Student: The target is CopZ, a bacterial copper chaperone, and the binder is an antibody Fv with a heavy-chain and a light-chain variable domain. Which surface of the target does the antibody cover?
Target sequence: MKTSEIKIKGMSCNHCVASIQKALSALEGVKSVDVSLENEMATVEYDEAKTEESIFKNVIDDIGFEAV
Starting antibody: VH: EVQLVESGPALVKPTQTLTLTCSFSGFSLTNSLVGDSWIRQPPGKALEWLALIESIDGKNYITYSSSLKTRLTISKDTSKSQVVLTMTNMDPVDTATYYCARMERLILGGGIFFSLWGRGTLVTVSS VL: QPVLTQPPSASGTPGQRVTISCSGSSSNIGRRKVSWYQQVPGTAPKLLIYGNNNRASGVPDRFSGSKSATSASLAISGLQSEDEADYYCAAGDSSLPFEVVFGGGTKLTVL

The two are predicted to dock like this:
Amino acid sequence: MKTSEIKIKGMSCNHCVASIQKALSALEGVKSVDVSLENEMATVEYDEAKTEESIFKNVIDDIGFEAV
Amino acid sequence: EVQLVESGPALVKPTQTLTLTCSFSGFSLTNSLVGDSWIRQPPGKALEWLALIESIDGKNYITYSSSLKTRLTISKDTSKSQVVLTMTNMDPVDTATYYCARMERLILGGGIFFSLWGRGTLVTVSS
Amino acid sequence: QPVLTQPPSASGTPGQRVTISCSGSSSNIGRRKVSWYQQVPGTAPKLLIYGNNNRASGVPDRFSGSKSATSASLAISGLQSEDEADYYCAAGDSSLPFEVVFGGGTKLTVL
């Protein structure tokens, strides 16, 4: 199990937060997701044998935000 | 099998309110990150996106085209598998075929796209 | 002016390769993935390409997409008469979450 903290630009609303949390939580190998609007960040706990941080960043970009 | 069917009036008079219904089959309107959009196309012209409604964990989130937002209302009735668009103060320039479409954005590497379209309904605005 | 610019028309003969361009900006195509739609006259649009270069289910291999910088391109190889249609590009915009913009469309004629 690993934890990644991903800075996110363009996350300005509760729809944004809900979208990111749902999209990342649906990925195989993800155990938990916490999205903070105040900190502009997603915290992801995951099984490193099944997934990796680059996939999370791609998902965030795909749904309309900018992973840093 | 997934299907979308638009319904509503074929003719509307200027200043009237248009109400269009999109009926869904083959998937649940409560599935997260499967959005319901309306898109219109004036005769011989380009496609124009109008609105999105998306359910995430039992809560509906709505976005309207910024140019038309004061005229649009979108709602969802999951018990009837329907999405409803209302557009106020219709004008002849609003004559178009109106489509409902399934908007997806969860496929890895896919971005935002419209995977499924209804056949559309032509709405003519004329006195 | 449309946010995404396409040539209004394109043409080719059967068997040829044609390309249709879609020009945008850093806030849309530069940051967001492109999708392409085919619209045969009198019918609804149909998804061809999503995620810049992924073919939708049932779309022949002769359709392909690409993106470079703020532009995208749809290529059709082995052109066939049934490819005569209107083609639209679309993308999201980083400044307008959840909104989608379309190109002006390209009418493809098969000679």

Tutor: It covers two neighbouring areas, numbering each chain straight along its sequence. One is a helix face with Asn14, His15, Ala18, Ser19 and Lys22, next to Cys13 and Cys16 of the copper-binding motif. The other runs from Val59 through Asp62 and Ile63 to Gly64, Phe65 and Glu66, and is notably acidic. In the starting model, the heavy chain's Ile56 and Tyr61 rest on the helix, Asp57 forms a salt bridge with Lys22, and Glu54 hydrogen-bonds to His15. The light chain's Arg31, Arg32 and Lys33 face the acidic end, while its Phe98 sits against His15, Cys16 and Phe65. The structures and the binding outcomes alike come from computation; nobody has measured them.

Student: The first trial is in the third heavy-chain loop, CDR-H3. Does binding survive heavy-chain Met103 to Leu intact?

Tutor: Yes, intact: predicted binding is about the same, so the template stays as it is. Met103 has no steady contact with the target, and neither does Leu103. Swapping one greasy side chain for another of similar size probably changes little here.

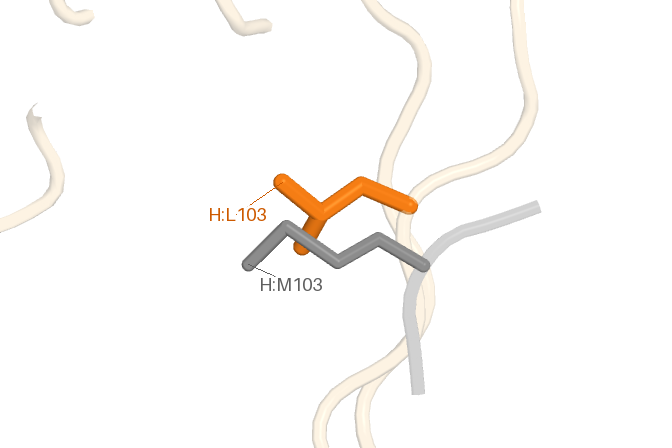
Heavy-chain Met103 to Leu, with no target residue close enough to be drawn. Only one of the repeated predictions is pictured each time, with dashes for its possible hydrogen bonds; only those that persist from model to model count as bonds in the text.

Student: Next is a glycine further along the same loop. Tighter or looser binding after heavy-chain Gly111 to Glu?

Tutor: Looser, and by a large margin in the prediction, so the template is kept. Gly111 only grazes the target's Asp62. With Glu111 the model settles on no reliable placement, so there are no new contacts to read. A likely reason is charge: this substitution brings a negative side chain towards an acidic part of the target.

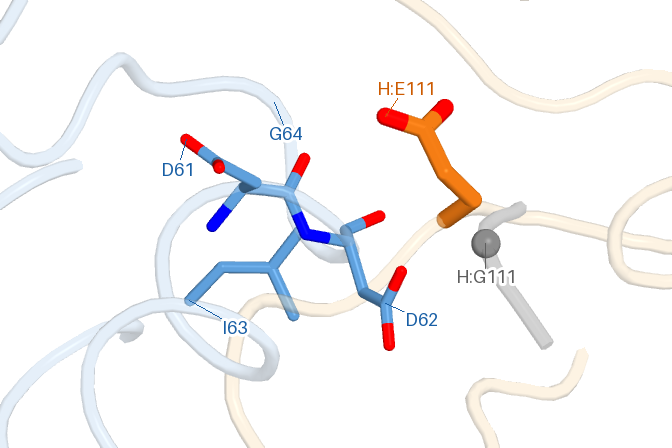
Heavy-chain Gly111 to Glu, laid onto the earlier design's pose, near the target's Asp61, Asp62, Ile63 and Gly64.

Student: Now the second heavy-chain loop, CDR-H2, over the helix. Say whether heavy-chain Ile56 to Asn raises binding.

Tutor: It doesn't; predicted binding is lower, and the template is unchanged. Ile56 lies against Ala18, Ser19 and Lys22 of the target. Asn56 has no dependable modelled position, so its contacts are unknown. Plausibly, a polar amide is a poor replacement for a greasy side chain that covers Ala18.

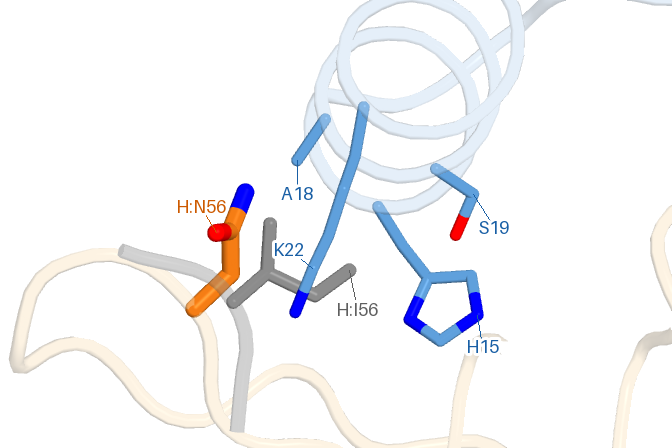
Heavy-chain Ile56 to Asn, near the target's His15, Ala18, Ser19 and Lys22.

Student: Back to CDR-H3. Does binding survive heavy-chain Leu106 to Pro intact?

Tutor: Yes, and it improves, according to the prediction, so Pro106 joins the template. The contacts don't explain why. Leu106 sits against the target's Ala23, whereas Pro106 makes only slight contact with Asp62 and Ile63. The light chain's Arg32 also loses its hydrogen bond to the backbone of Phe65. On paper that is a loss, yet the computed result is better.

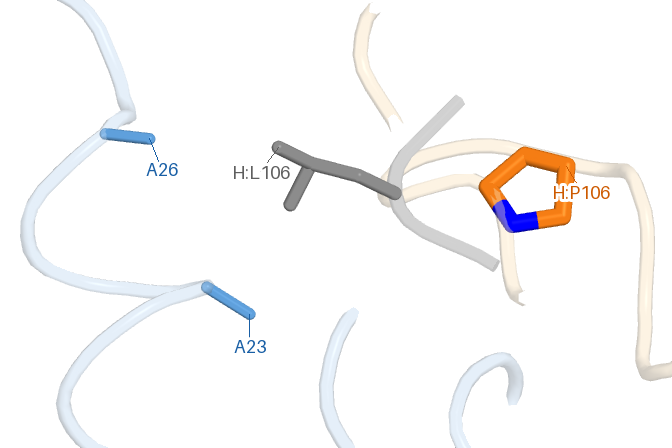
Heavy-chain Leu106 to Pro, near the target's Ala23 and Ala26.

Student: Near the end of that loop, tighter or looser binding after heavy-chain Ile112 to Thr?

Tutor: Tighter, as modelled, and Thr112 is carried forward. Neither Ile112 nor Thr112 has a steady contact with the target. The one recorded change is elsewhere: the light chain's Arg32 loses its hydrogen bond to the backbone of Gly64. That cannot account for a gain, so the cause stays open.

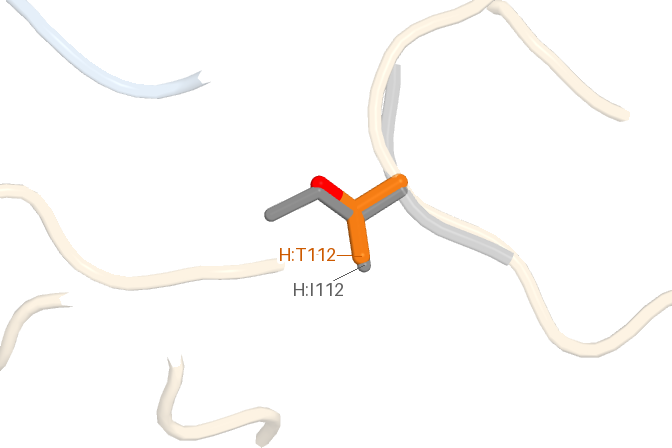
Heavy-chain Ile112 to Thr, with no target residue close enough to be drawn.

Student: Say whether heavy-chain Ile107 to Gly, beside the new proline, raises binding.

Tutor: It does, in the prediction, and Gly107 enters the template. Ile107 sits against the target's Ala23 and Leu27; Gly107 has only light contact with Val59, Asp62 and Ile63. Heavy-chain Leu108 also gives up its contact with Leu27, and Asp57 its packing against Lys22. In exchange, the backbones of heavy-chain Leu108, Gly110 and Gly111 all gain hydrogen bonds to Asp62. Removing a bulky side chain may let this stretch of loop sit closer to that acidic residue.

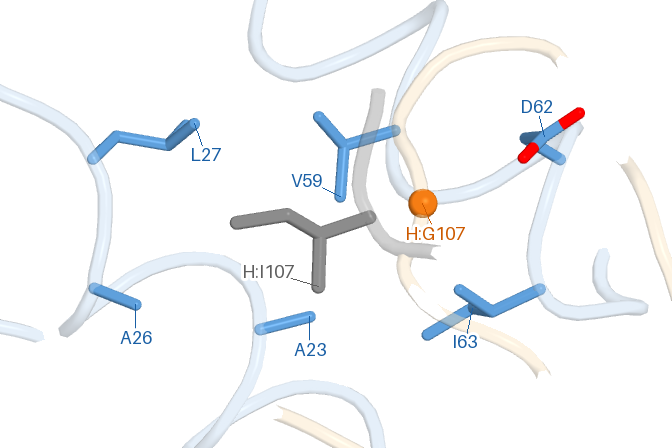
Heavy-chain Ile107 to Gly, near the target's Ala23, Ala26, Leu27, Val59, Asp62 and Ile63.

Student: On the helix side again, does binding survive heavy-chain Ile56 to Pro intact?

Tutor: No, it weakens, and the predicted drop is large; the template keeps Ile56. In the current template Ile56 touches Ala18 and Lys22, but Pro56 reaches only Ala18. Its neighbour Asp57 loses the salt bridge with Lys22, and heavy-chain Leu33 lets go of Ser19 and Ile63. New contacts from heavy-chain Ser32 to Lys22, Asp57 to Ala18 and light-chain Lys33 to Asp62 don't make up for this. Proline is greasy but smaller than isoleucine, which may be why it covers less of the helix.

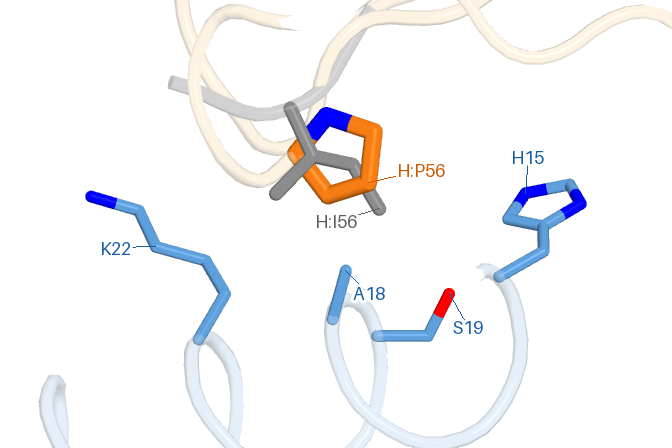
Heavy-chain Ile56 to Pro, near the target's His15, Ala18, Ser19 and Lys22.

Student: Now the light chain's first loop, CDR-L1. Tighter or looser binding after light-chain Lys33 to Ala?

Tutor: Looser, by the model's estimate, so Lys33 stays in the template. Lys33 forms a salt bridge with the target's Asp62, and Ala33 has no steady contact at all. Light-chain Arg32 gains a hydrogen bond to the backbone of Gly64, while heavy-chain Glu54 loses its packing against His15. The simplest reading is that a positive charge facing an acidic residue is lost.

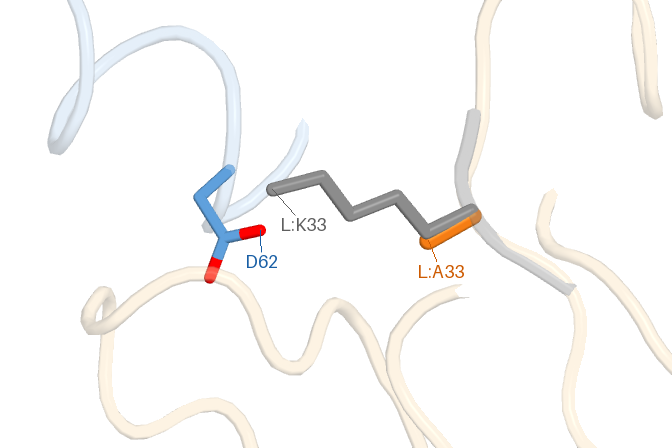
Light-chain Lys33 to Ala, near the target's Asp62.

Student: Say whether heavy-chain Gly107 to Ser raises binding, since serine is also small.

Tutor: It doesn't; it lowers predicted binding by a wide margin, and the template keeps Gly107. Ser107 has only faint contact with Ala23, Ala26, Leu27 and Val59, and no longer meets Asp62 or Ile63. The backbone of heavy-chain Leu108 loses its hydrogen bond to Asp62, and Glu54 its packing against His15. Even a small side chain seems to take up room this spot cannot spare.

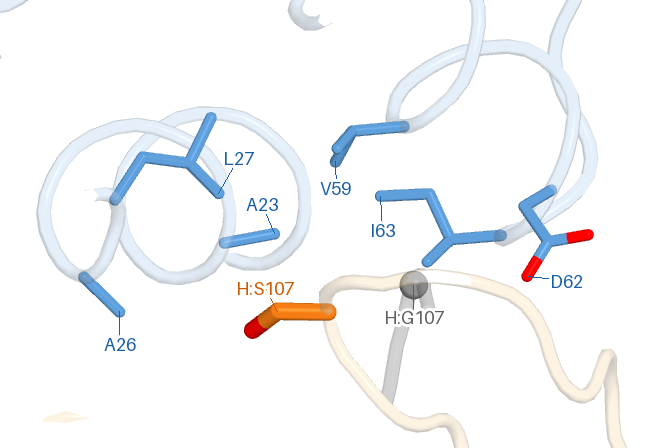
Heavy-chain Gly107 to Ser, near the target's Ala23, Ala26, Leu27, Val59, Asp62 and Ile63.

Student: In the first heavy-chain loop, CDR-H1, does binding survive heavy-chain Ser32 to Thr intact?

Tutor: Yes, intact: the prediction puts it level with the template, which doesn't change. Ser32 has no steady contact in the current template, while Thr32 rests against the target's Lys22. Threonine adds only one methyl group, so the extra contact is probably too small to matter.

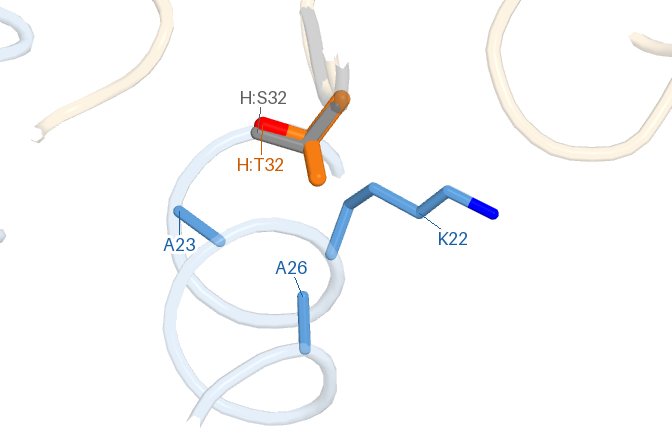
Heavy-chain Ser32 to Thr, near the target's Lys22, Ala23 and Ala26.

Student: Moving to the third light-chain loop, CDR-L3, tighter or looser binding after light-chain Phe98 to Met?

Tutor: Looser, in the prediction, and Phe98 remains. Phe98 touches the target's Cys13, His15, Cys16 and Phe65; Met98 keeps only His15 and Phe65. Other residues gain something: heavy-chain Leu52 now sits against His15, Thr63 hydrogen-bonds to it, and light-chain Arg32 bonds to the backbone of Gly64. That doesn't rescue the result. Methionine is greasy but lacks the flat aromatic ring, which probably covers this patch better.

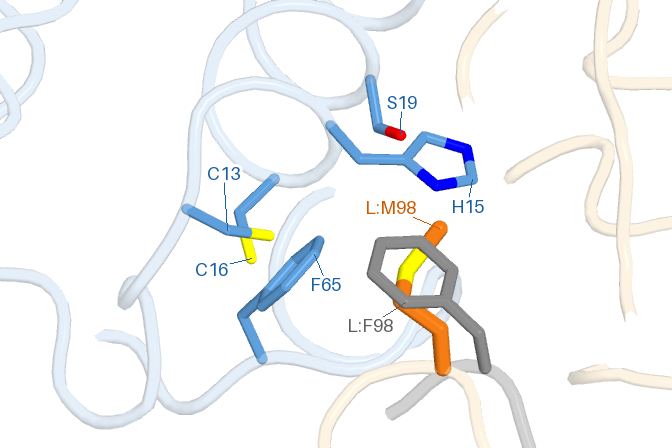
Light-chain Phe98 to Met, near the target's Cys13, His15, Cys16, Ser19 and Phe65.

Student: Say whether heavy-chain Gly110 to Leu, back in CDR-H3, raises binding.

Tutor: It doesn't; it lowers it, as computed, so Gly110 is retained. The backbone hydrogen bond to Asp62 is there with either residue, so that bond is not what changes. The recorded loss is heavy-chain Glu54's packing against His15. Leucine's bulk may be unwelcome in this glycine-rich stretch, though the contacts don't show it directly.

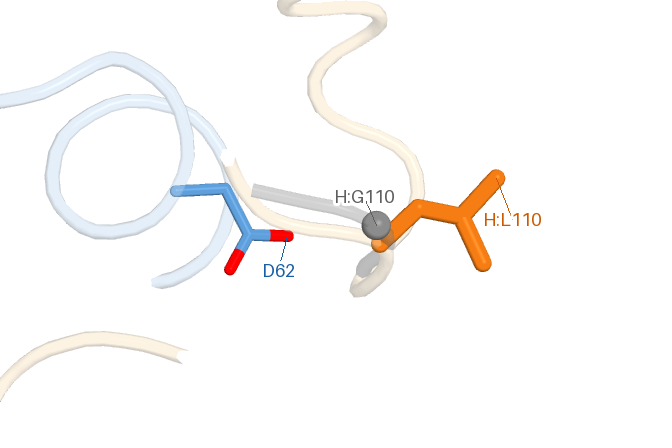
Heavy-chain Gly110 to Leu, near the target's Asp62.

Student: In CDR-L1, does binding survive light-chain Arg32 to Gln intact?

Tutor: No, it weakens, with a large predicted loss, and the template holds on to Arg32. Arg32 lies against the target's Gly64. Gln32 cannot be placed with any confidence, so what it touches is unknown. Glutamine is shorter and has no positive charge, and either difference could hurt beside this acidic end of the target.

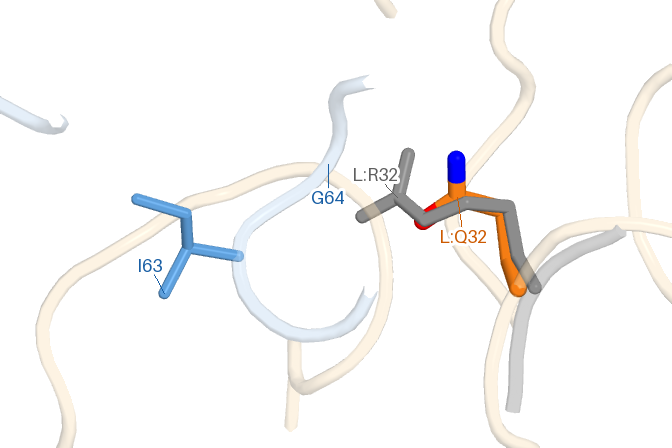
Light-chain Arg32 to Gln, laid onto the earlier design's pose, near the target's Ile63 and Gly64.

Student: Over the helix, tighter or looser binding after heavy-chain Tyr61 to Ile?

Tutor: Looser, and the model expects a large loss, so Tyr61 stays. Tyr61 spreads across the target's Asn14, His15 and Ala18. The model gives Ile61 no trustworthy position, so no replacement contacts can be named. Isoleucine is greasy, but it lacks tyrosine's broad ring and hydroxyl group, which likely suit this mixed surface.

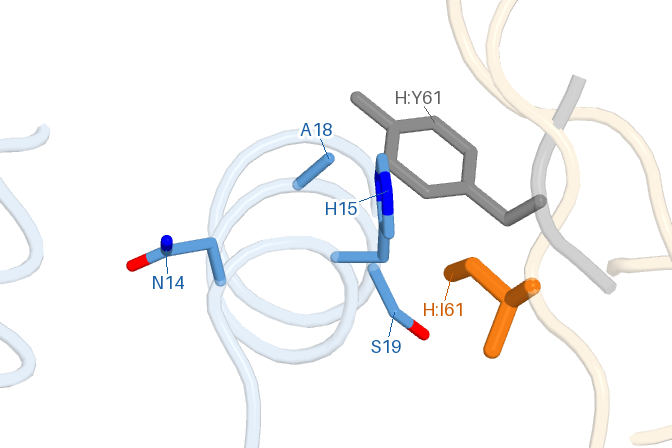
Heavy-chain Tyr61 to Ile, near the target's Asn14, His15, Ala18 and Ser19.

Student: Say whether light-chain Phe98 to Val raises binding.

Tutor: It doesn't; it lowers predicted binding sharply, and the template keeps Phe98. Val98 touches only Phe65, giving up Cys13, His15 and Cys16. The antibody's modelled position shifts as well, and heavy-chain Glu54 loses its packing against His15. Valine is probably just too small to fill the space the aromatic ring covers.

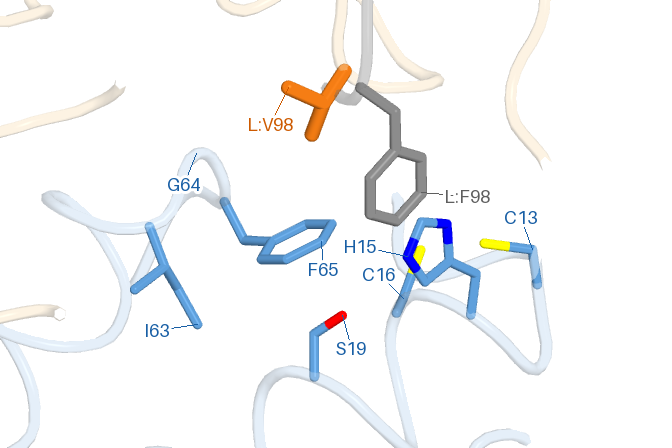
Light-chain Phe98 to Val, near the target's Cys13, His15, Cys16, Ser19, Ile63, Gly64 and Phe65.

Student: Does binding survive heavy-chain Gly107 to Arg intact?

Tutor: No, it weakens, again by a large predicted amount, and Gly107 stays. Arg107 finds no steady contact. Heavy-chain Leu108 loses its backbone hydrogen bond to Asp62, Leu33 its contact with Ile63, and Glu54 its packing against His15. Light-chain Lys33 gains packing against Asp62, which doesn't compensate. Arginine's positive charge might seem to suit an acidic area, but its size probably disrupts the close fit of the loop.

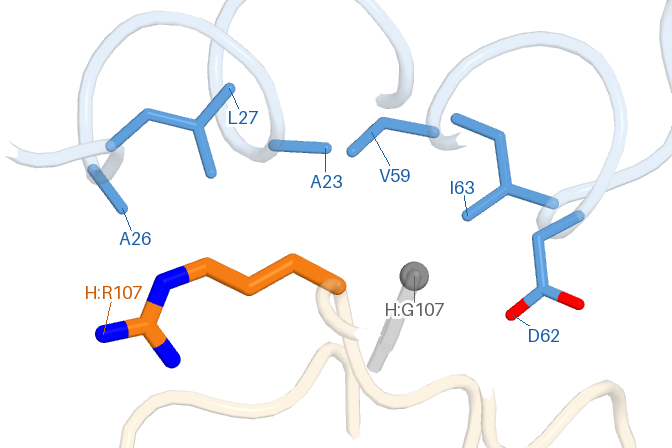
Heavy-chain Gly107 to Arg, near the target's Ala23, Ala26, Leu27, Val59, Asp62 and Ile63.

Student: That is the last trial. Which design is the overall best?

Tutor: It is the template carrying three heavy-chain substitutions: Leu106 to Pro, Ile107 to Gly and Ile112 to Thr. It is predicted to bind far better than the starting antibody, and its interface is modelled with confidence.
Final antibody: VH: EVQLVESGPALVKPTQTLTLTCSFSGFSLTNSLVGDSWIRQPPGKALEWLALIESIDGKNYITYSSSLKTRLTISKDTSKSQVVLTMTNMDPVDTATYYCARMERPGLGGGTFFSLWGRGTLVTVSS VL: QPVLTQPPSASGTPGQRVTISCSGSSSNIGRRKVSWYQQVPGTAPKLLIYGNNNRASGVPDRFSGSKSATSASLAISGLQSEDEADYYCAAGDSSLPFEVVFGGGTKLTVL

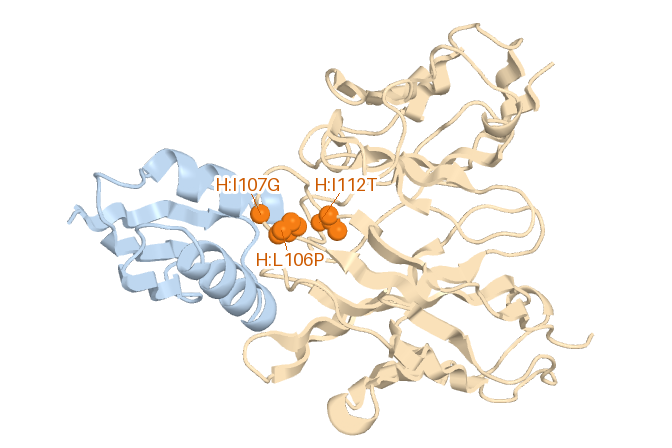
The whole final complex, with the target in pale blue, the antibody in pale orange and the side chains that differ from the start as orange spheres.

Student: So what does this target want from a binder?

Tutor: Over the helix, the predictions favor a greasy side chain that reaches both Ala18 and Lys22: heavy-chain Ile56 outdoes both polar Asn and smaller Pro. They also favor a broad aromatic at heavy-chain Tyr61, against Asn14, His15 and Ala18, and another at light-chain Phe98, against Cys13, His15, Cys16 and Phe65. At 98, Met costs less than Val, so size seems to matter as well as the ring.

At the acidic end, they favor positive charge on the light chain, with Lys33 facing Asp62 and Arg32 beside Gly64. In the heavy chain's CDR-H3, they favor a slim loop whose backbone can bond to Asp62. Gly107 outdoes Ile, Ser and Arg, and Gly110 outdoes Leu. Gly111 outdoes Glu, though that was tried only before the loop changed. Pro106 and Thr112 also help in the model, for reasons the contacts don't reveal.

What to avoid, then, is bulk in that glycine stretch, negative charge near Asp62, and small or polar replacements for the large side chains on the helix. Heavy-chain Met103 and Ser32 appear tolerant, at least of similar residues. Heavy-chain Asp57 with Lys22, Glu54 with His15, and Arg105 with Ser19 and the backbone of Ile63 look like useful polar anchors, but no trial replaces them, so their worth remains an inference.